An antibody Fv against a Chlorobiaceae Nif11 domain-containing protein

The starting design was an antibody Fv seated on a mostly helical stretch of a Nif11 domain-containing protein from Chlorobiaceae. All structures and outcomes here were computed, not measured by experiment.

Target sequence: MSQDSAKLFLAQMKQDKELSDKIHNAATKEDRWTIIRQEGFDFTREELDHATVTELNHFERWNWEAKLLADWL

Starting design: VH: EVQLVQSGAEVKKPGESLKISCKGSGYTSTNFVDGWVRQMPGKGLEWMGIIDSSNSNTRYSPSFQGQVTISADKSITTAYLQWSSLKASDTAMYYCARDPRVGDPFNFALWGQGTLVTVSS VL: DIVMTQTPLSSPVTLGQPASISCRSSQSLLLGNVVTLLSWLQQRPGQPPRLLIYEVSNRASGVPDRFSGSGAGTDFTLKISRVEAEDVGVYYCMQDVQFPPTFGGGTKVEIK

Co-folded model of the target and the binder:
């Protein structure tokens, strides 16, 4: 659990095009969370938000912030 | 000592091209995030755009999209700001601001000394 | 874009007296319910901007402890407990929670 899982998810999203495409192609927020859990990640939205601050550069963080403001997860 | 050194002041005419530089020194990482900031005479600060040197991805503030080009050469820890055709309204001080990316997430802690660009008819 | 509004425009201060600068943002600068991305910059006459305060209240390296920051959400304050001659300049708040980063209009601190 949970903070470390969020950090691993962000790292894998950068490197794994198949994961990234699968999540982006999902139709709903609920479907995206289902994929995340099926891939073996276990974290809350808050843990993801914290990981974006600690793990990403400014450019990457702003891209994620836009998604999170749009309630993408 | 960790620092950013910008290229020298420029005096240009409208329609001329220009490329100014911002070179980092005093650290060993070649990956950085560099932003460019304009300060018009007697005015405040405006963010122009940003580049991630690791992948050359850029992003521009809306009023600067299509007006300038930002690039980087990470092999010499240098970022660039360039115009293909200067206007008199481009007369300003230009600063680079950099996150040197040494493993800690923090703000743009490094600022260059500025490059004064004067464009006169 | 997030609009940053600073008051006052000018703050003339007697040497050794406190100064207080206010910054208000058009929307919350809290990212992910965990961190508020508000910075303060100092620009001395003829010099580039210098980072003073990051994440509301953390002093950057080499910044004297007479500078302190506070605030939350949309309302923020920079205080100089005892103004010195070297503190003359323009102070800007800045957000980097959303692209593009945006700045307040600046507050000029000067000795009267």
């Amino acid at each position: 659990m949970s903070q470390d899982s969020a950090k691993l998810f962000l790292a894998q999203m950068k490197q794994d095009k198949e994961l990234s495409d699968k999540i982006h192609n999902a139709a709903t927020k609920e479907d995206r969370w289902t994929i995340i859990r099926q891939e073996g990640f276990d974290f809350t939205r808050e843990e993801l938000d914290h990981a974006t601050v600690t793990e990403l550069n400014h450019f990457e963080r702003w891209n994620w912030e836009a998604k999170l403001l749009a309630d993408w997860l | 000592e960790v620092q950013l050194v910008q290229s020298g002041a420029e005096v240009k005419k409208p329609g001329e091209s220009l490329k100014i530089s911002c070179k980092g020194s005093g650290y060993t990482s070649t990956n950085f995030v560099d932003g460019w900031v304009r300060q018009m005479p007697g005015k405040g600060l405006e963010w122009m755009g940003i580049i991630d040197s690791s992948n050359s991805n850029t992003r521009y503030s809306p009023s600067f999209q299509g007006q300038v080009t930002i690039s980087a050469d990470k092999s010499i820890t240098t970022a660039y700001l360039q115009w293909s055709s200067l206007k008199a309204s481009d007369t300003a001080m230009y600063y680079c601001a950099r996150d040197p990316r040494v493993g800690d997430p923090f703000n743009f802690a490094l600022w260059g000394q500025g490059t004064l660009v004067t464009v006169s008819s | 874009d997030i609009v940053m509004t600073q008051t006052p425009l000018s703050s003339p201060v007697t040497l050794g007296q406190p100064a207080s600068i206010s910054c208000r943002s058009s929307q919350s600068l809290l990212l992910g319910n965990v961190v508020t991305l508000l910075s303060w910059l100092q620009q001395r006459p003829g010099q580039p901007p210098r980072l003073l305060i990051y994440e509301v209240s953390n002093r950057a390296s080499g910044v004297p402890d007479r500078f302190s920051g506070s605030g939350a959400g949309t309302d923020f304050t920079l205080k100089i407990s005892r103004v010195e001659a070297e503190d003359v300049g323009v102070y800007y708040c800045m957000q980097d929670v959303q692209f593009p980063p945006t700045f307040g209009g600046g507050t000029k601190v000067e000795i009267k």

Numbering is sequential along each chain; H: and L: mark the heavy and light chains, and unprefixed residues are the target's. Trp62 lay among H:Ile50, H:Phe108, L:Asp96, L:Phe99 and L:Pro101. CDR-H2 covered Phe59, H:Asp52 hydrogen-bonded to Asn57, and H:Asp99 to His58. CDR-L1 rested against His50, Val53 and Arg61. Each step modified the parent, the best design up to then.

Predicted affinity after H:Pro105→Gly/H:Phe106→Tyr/L:Val34→Ile was reduced. The proline had rested on Val53 and Thr54, and the valine on His50. The variant could not be placed reliably, so it is only an inference that glycine loosened CDR-H3.

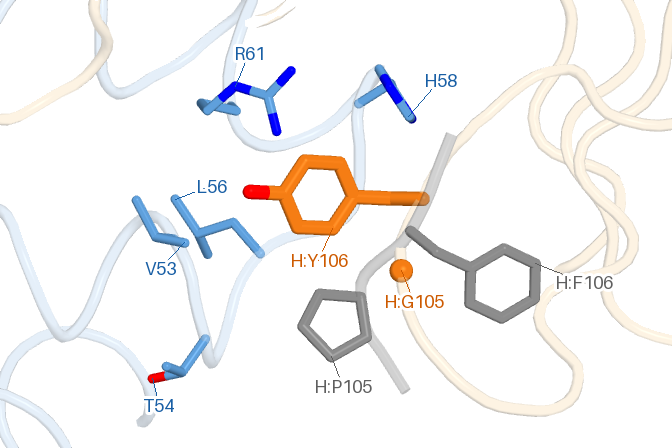
H:Pro105→Gly/H:Phe106→Tyr near Val53, Thr54 and His58, with old side chains gray, new ones orange and target residues blue. Each close-up shows one of several predicted models, with close polar atoms joined by dashes; a bond that most other predictions lack is treated as absent in the text.

For H:Arg101→Leu/H:Phe106→Tyr/L:Asp96→Met, modelled binding was about steady. The leucine largely let go of Asn57, while the tyrosine made a backbone hydrogen bond to His58 and the methionine added contacts with His58 and Arg61. Gains and losses may have cancelled, and the parent stayed.

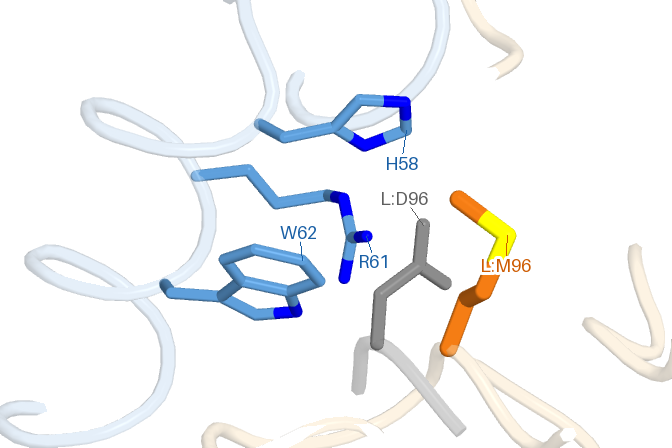
L:Asp96→Met beside His58, Arg61 and Trp62.

With H:Pro105→Leu/H:Asn107→Gln/L:Leu37→Pro applied, binding was predicted to weaken. H:Asn107 and L:Leu37 had only grazed His58 and Arg61, respectively. No dependable complex emerged to explain the loss, though the new proline may have strained the end of CDR-L1.

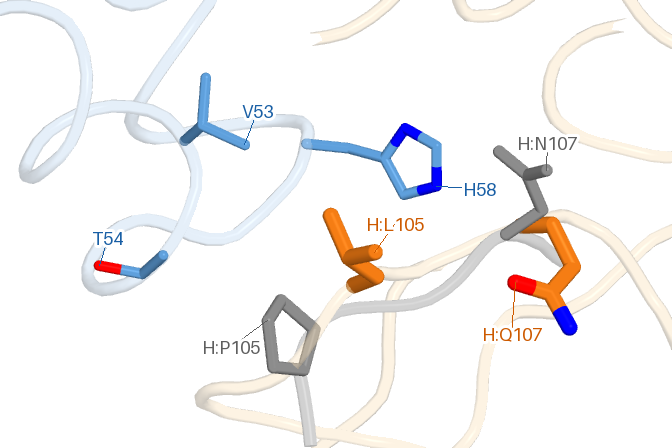
H:Pro105→Leu/H:Asn107→Gln near Val53, Thr54 and His58.

Given H:Val33→Ser/H:Arg59→Gln/L:Gly32→His, affinity was expected to stay roughly put. Serine drew back from Asn57, glutamine kept Phe59 but lost the hydrogen bond to Asn63, and histidine merely brushed the target around Asp49. The Asn63 bond looked dispensable, but nothing was carried forward.

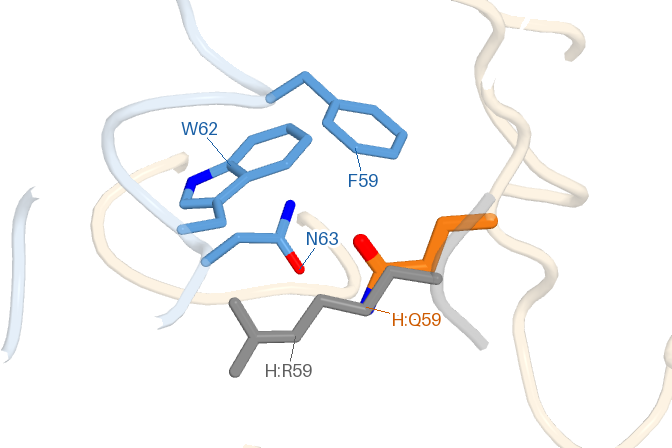
H:Arg59→Gln beside Phe59, Trp62 and Asn63.

Computed affinity after H:Phe106→Trp/L:Gly32→Val/L:Val97→Trp improved, making this the parent. All three positions had scarcely reached the target. Now H:Trp106 lay against Asn57, His58 and Arg61 and hydrogen-bonded to the Thr54 backbone, L:Val32 met Asp49, and L:Trp97 met Lys67. Larger side chains plausibly filled unused space, though no swap can be credited alone.

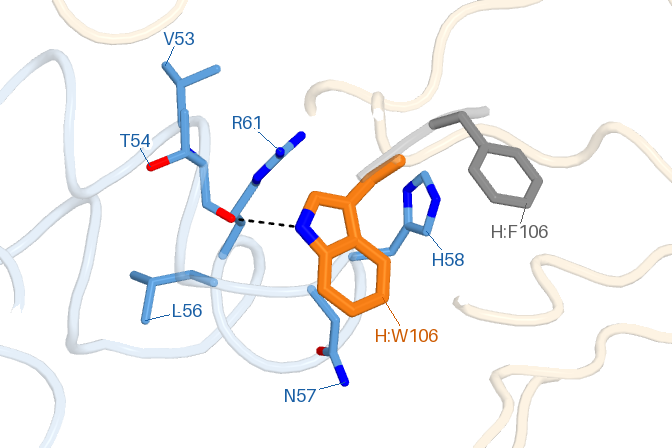
H:Phe106→Trp among Thr54, Asn57, His58 and Arg61.

For H:Phe108→Met/L:Leu31→Phe/L:Leu37→Ala, predicted binding was about level, and the parent stood. Methionine kept His58 but gave up Trp62, and alanine made no lasting contact. L:Phe31 covered Val53 as well as Arg61, perhaps compensating.

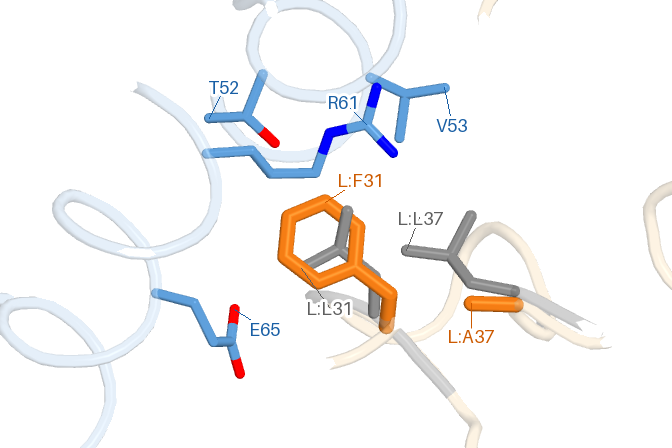
L:Leu31→Phe/L:Leu37→Ala near Val53, Arg61 and Glu65.

With H:Arg101→Leu/H:Phe108→Ser/L:Trp97→Lys applied, modelled binding was reduced. H:Arg101 had been idle in this parent, but the two aromatics had covered His58, Trp62 and Lys67. The variant's placement was uncertain; serine probably left a cavity, and lysine may have been repelled by Lys67.

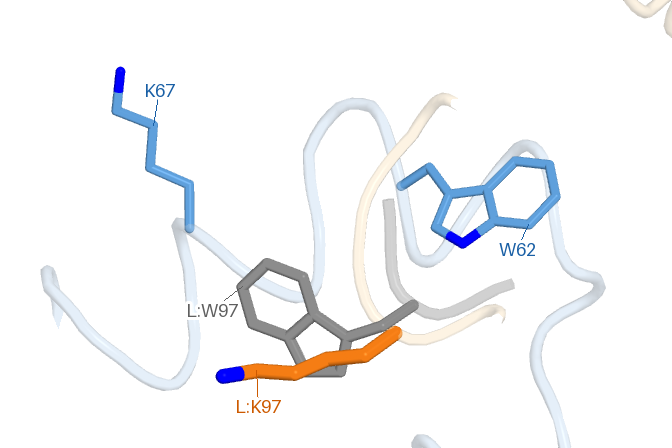
L:Trp97→Lys beside Trp62 and Lys67.

In the event of H:Asp52→Asn/H:Asn57→Phe/H:Thr58→Leu/H:Arg59→Ile, affinity was expected to fall sharply. This stretch of CDR-H2 had lain on Phe59 and hydrogen-bonded to the target's Asn57 and Asn63. Removing the acid near Glu60 might have relieved repulsion, but three new hydrophobic residues may have disrupted the loop. Without a credible complex, the cause remained open.

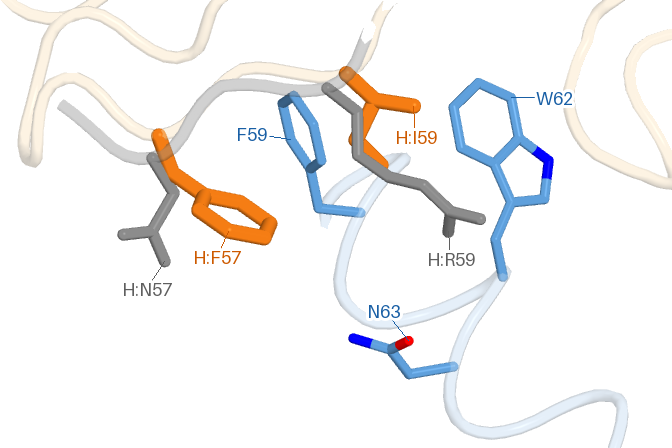
H:Asn57→Phe/H:Arg59→Ile near Phe59, Trp62 and Asn63.

Predicted affinity after H:Phe108→Met/L:Leu31→Asp/L:Phe99→Tyr was greatly reduced, and the binding mode was again unresolved. The methionine had been tolerated earlier, so suspicion fell on the light chain. An acid replaced the leucine lying against Arg61, and a hydroxyl was added to a ring bordering Trp62; either could be costly to bury.

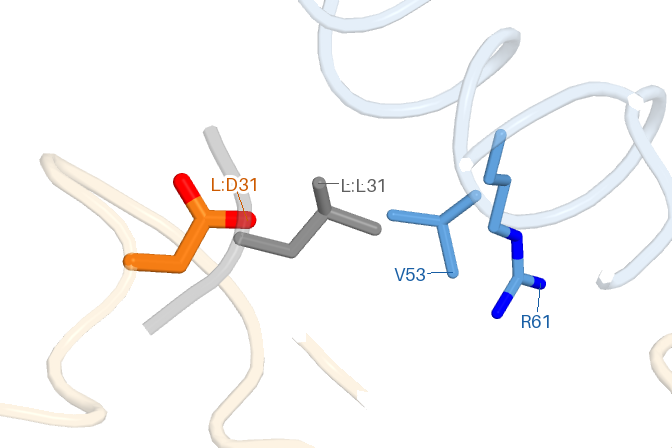
L:Leu31→Asp near Val53 and Arg61, with the variant superimposed on the parent's pose.

For L:Val32→Phe/L:Val34→Ile/L:Ala60→Phe, computed binding was much higher, and this became the parent. Where valine had reached only Asp49, L:Phe32 also spanned Glu65, Leu68 and Leu69. L:Ile34 retained Asp49, His50 and Val53, and L:Phe60 had no stable contact. The ring's hydrophobic fit against two leucines was the likeliest contributor, although it was not tested alone. Hydrogen bonds to Asn63 and Thr54 were lost despite the overall gain.

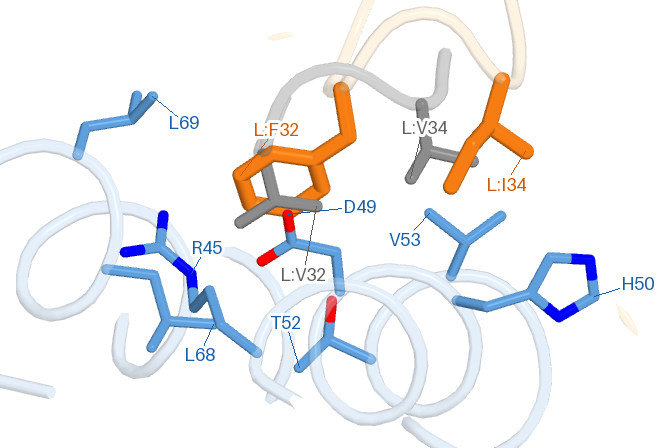
L:Val32→Phe/L:Val34→Ile among Asp49, His50, Val53, Leu68 and Leu69.

With H:Trp106→Asn/L:Leu37→Gln/L:Trp97→Asn applied, binding was predicted to drop. L:Trp97 had by now settled on Leu69, whereas asparagine offered only a backbone hydrogen bond to Trp62. The other two positions made little contact before or after, so lost hydrophobic cover seemed the simplest reading.

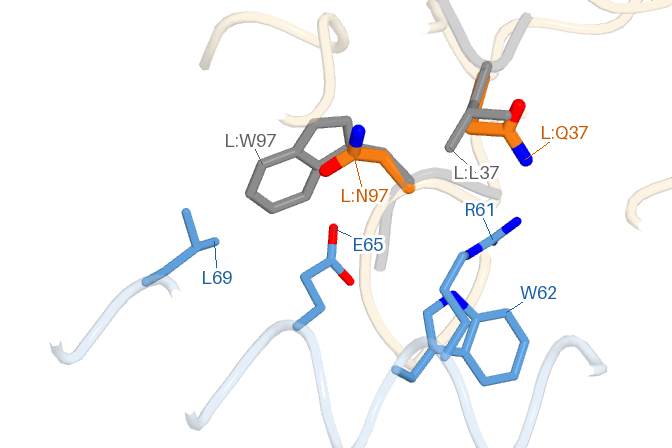
L:Leu37→Gln/L:Trp97→Asn near Arg61, Trp62 and Leu69.

Given H:Ile50→Trp/H:Asp52→Trp/L:Asp96→Ser, affinity was expected to decrease steeply. Both tryptophans still met Phe59, but the aspartates' side-chain hydrogen bonds to Asn57 and His58 disappeared. His58 also lost H:Asp99 and H:Phe108 as partners, suggesting that the added bulk displaced a fitted polar network.

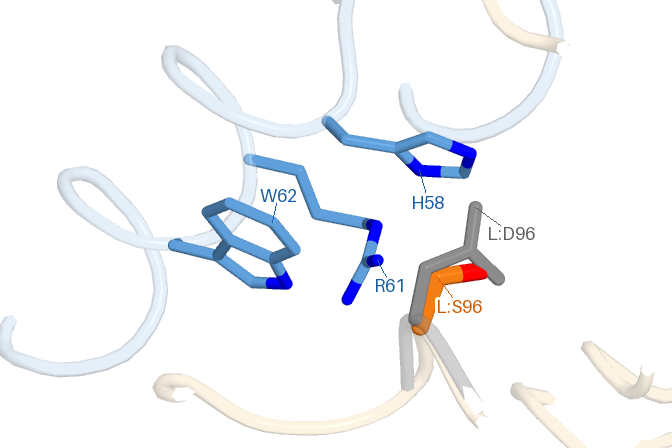
L:Asp96→Ser beside His58, Arg61 and Trp62.

Modelled affinity after H:Ser54→Gly/H:Asp99→Glu/H:Pro100→Thr/H:Pro105→Leu improved, and all four swaps were kept. One methylene longer, H:Glu99 bonded to both the side chain and backbone of His58 and leaned on Asn57. H:Leu105 reached Val53, which the proline no longer held. H:Gly54 and H:Thr100 made no persistent contact, though they may have altered loop shape. The same leucine had appeared in a losing step, so its companions probably mattered.

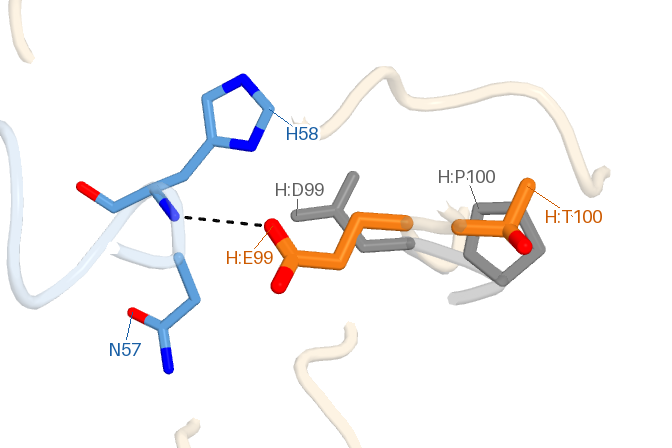
H:Asp99→Glu/H:Pro100→Thr beside Asn57 and His58.

For H:Asn57→Asp/H:Arg101→Asp/L:Val35→Trp/L:Phe99→Leu, predicted binding was far lower. Both light-chain replacements touched more of the target, yet L:Leu31 and L:Ile34 lost Val53, perhaps crowded out by the tryptophan. A hydrogen bond that H:Arg101 had acquired to the Thr54 backbone also went, and two more acids probably suited this acidic surface poorly.

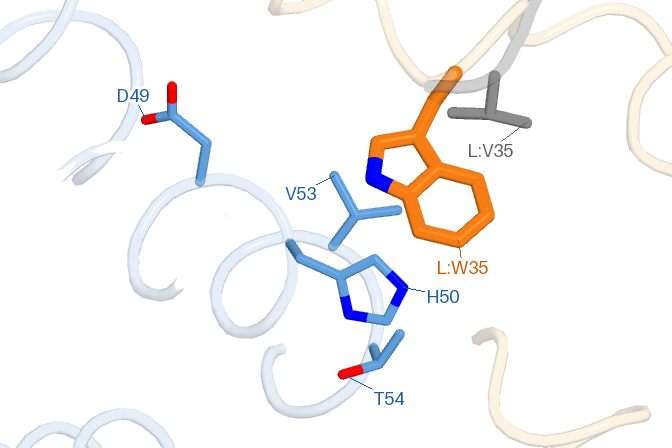
L:Val35→Trp near His50, Val53 and Thr54.

With H:Asn57→Val/H:Arg101→Thr/L:Leu31→Gln applied, computed binding was strongly reduced. Valine kept Phe59, but threonine lost the Thr54 bond, and glutamine traded packing against Val53 and Glu65 for a hydrogen bond to Arg61. Bonds from H:Asp52 to Asn57 and from CDR-L3 to Arg61 vanished too, so the new bond apparently repaid little.

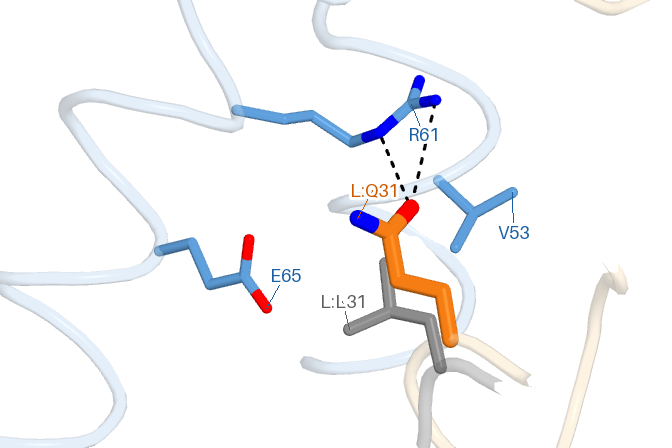
L:Leu31→Gln beside Val53, Arg61 and Glu65.

The best design overall combined H:Ser54→Gly/H:Asp99→Glu/H:Pro100→Thr/H:Pro105→Leu/H:Phe106→Trp with L:Gly32→Phe/L:Val34→Ile/L:Ala60→Phe/L:Val97→Trp. Its interface was confidently modelled, and it was predicted to bind far better than the start.

Final design: VH: EVQLVQSGAEVKKPGESLKISCKGSGYTSTNFVDGWVRQMPGKGLEWMGIIDSGNSNTRYSPSFQGQVTISADKSITTAYLQWSSLKASDTAMYYCARETRVGDLWNFALWGQGTLVTVSS VL: DIVMTQTPLSSPVTLGQPASISCRSSQSLLLFNIVTLLSWLQQRPGQPPRLLIYEVSNRFSGVPDRFSGSGAGTDFTLKISRVEAEDVGVYYCMQDWQFPPTFGGGTKVEIK

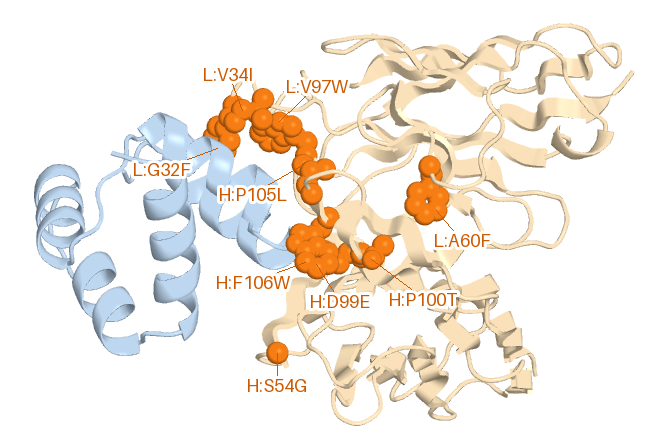
The whole final complex, with the target pale blue, the binder pale orange and side chains differing from the start as orange spheres.

The predictions favored a polar center with hydrophobic packing around it. At the center, H:Asp52 bonded to Asn57, and H:Glu99 and L:Asp96 to His58, while H:Ile50, L:Phe99 and L:Pro101 enclosed Trp62. Further out, the preferred designs put aromatics at L:32 and L:97 toward the Leu68–Leu69 patch, tryptophan at H:106, a large nonpolar residue at H:108, and aliphatic side chains at L:31, L:34, L:35 and H:105 around Val53, with H:Arg101 reaching Thr54. Since swaps always came in groups, the warnings are tentative: the predictions disfavored polar residues at L:31 and L:97, bulky rebuilding of CDR-H2, and additional acids facing the target.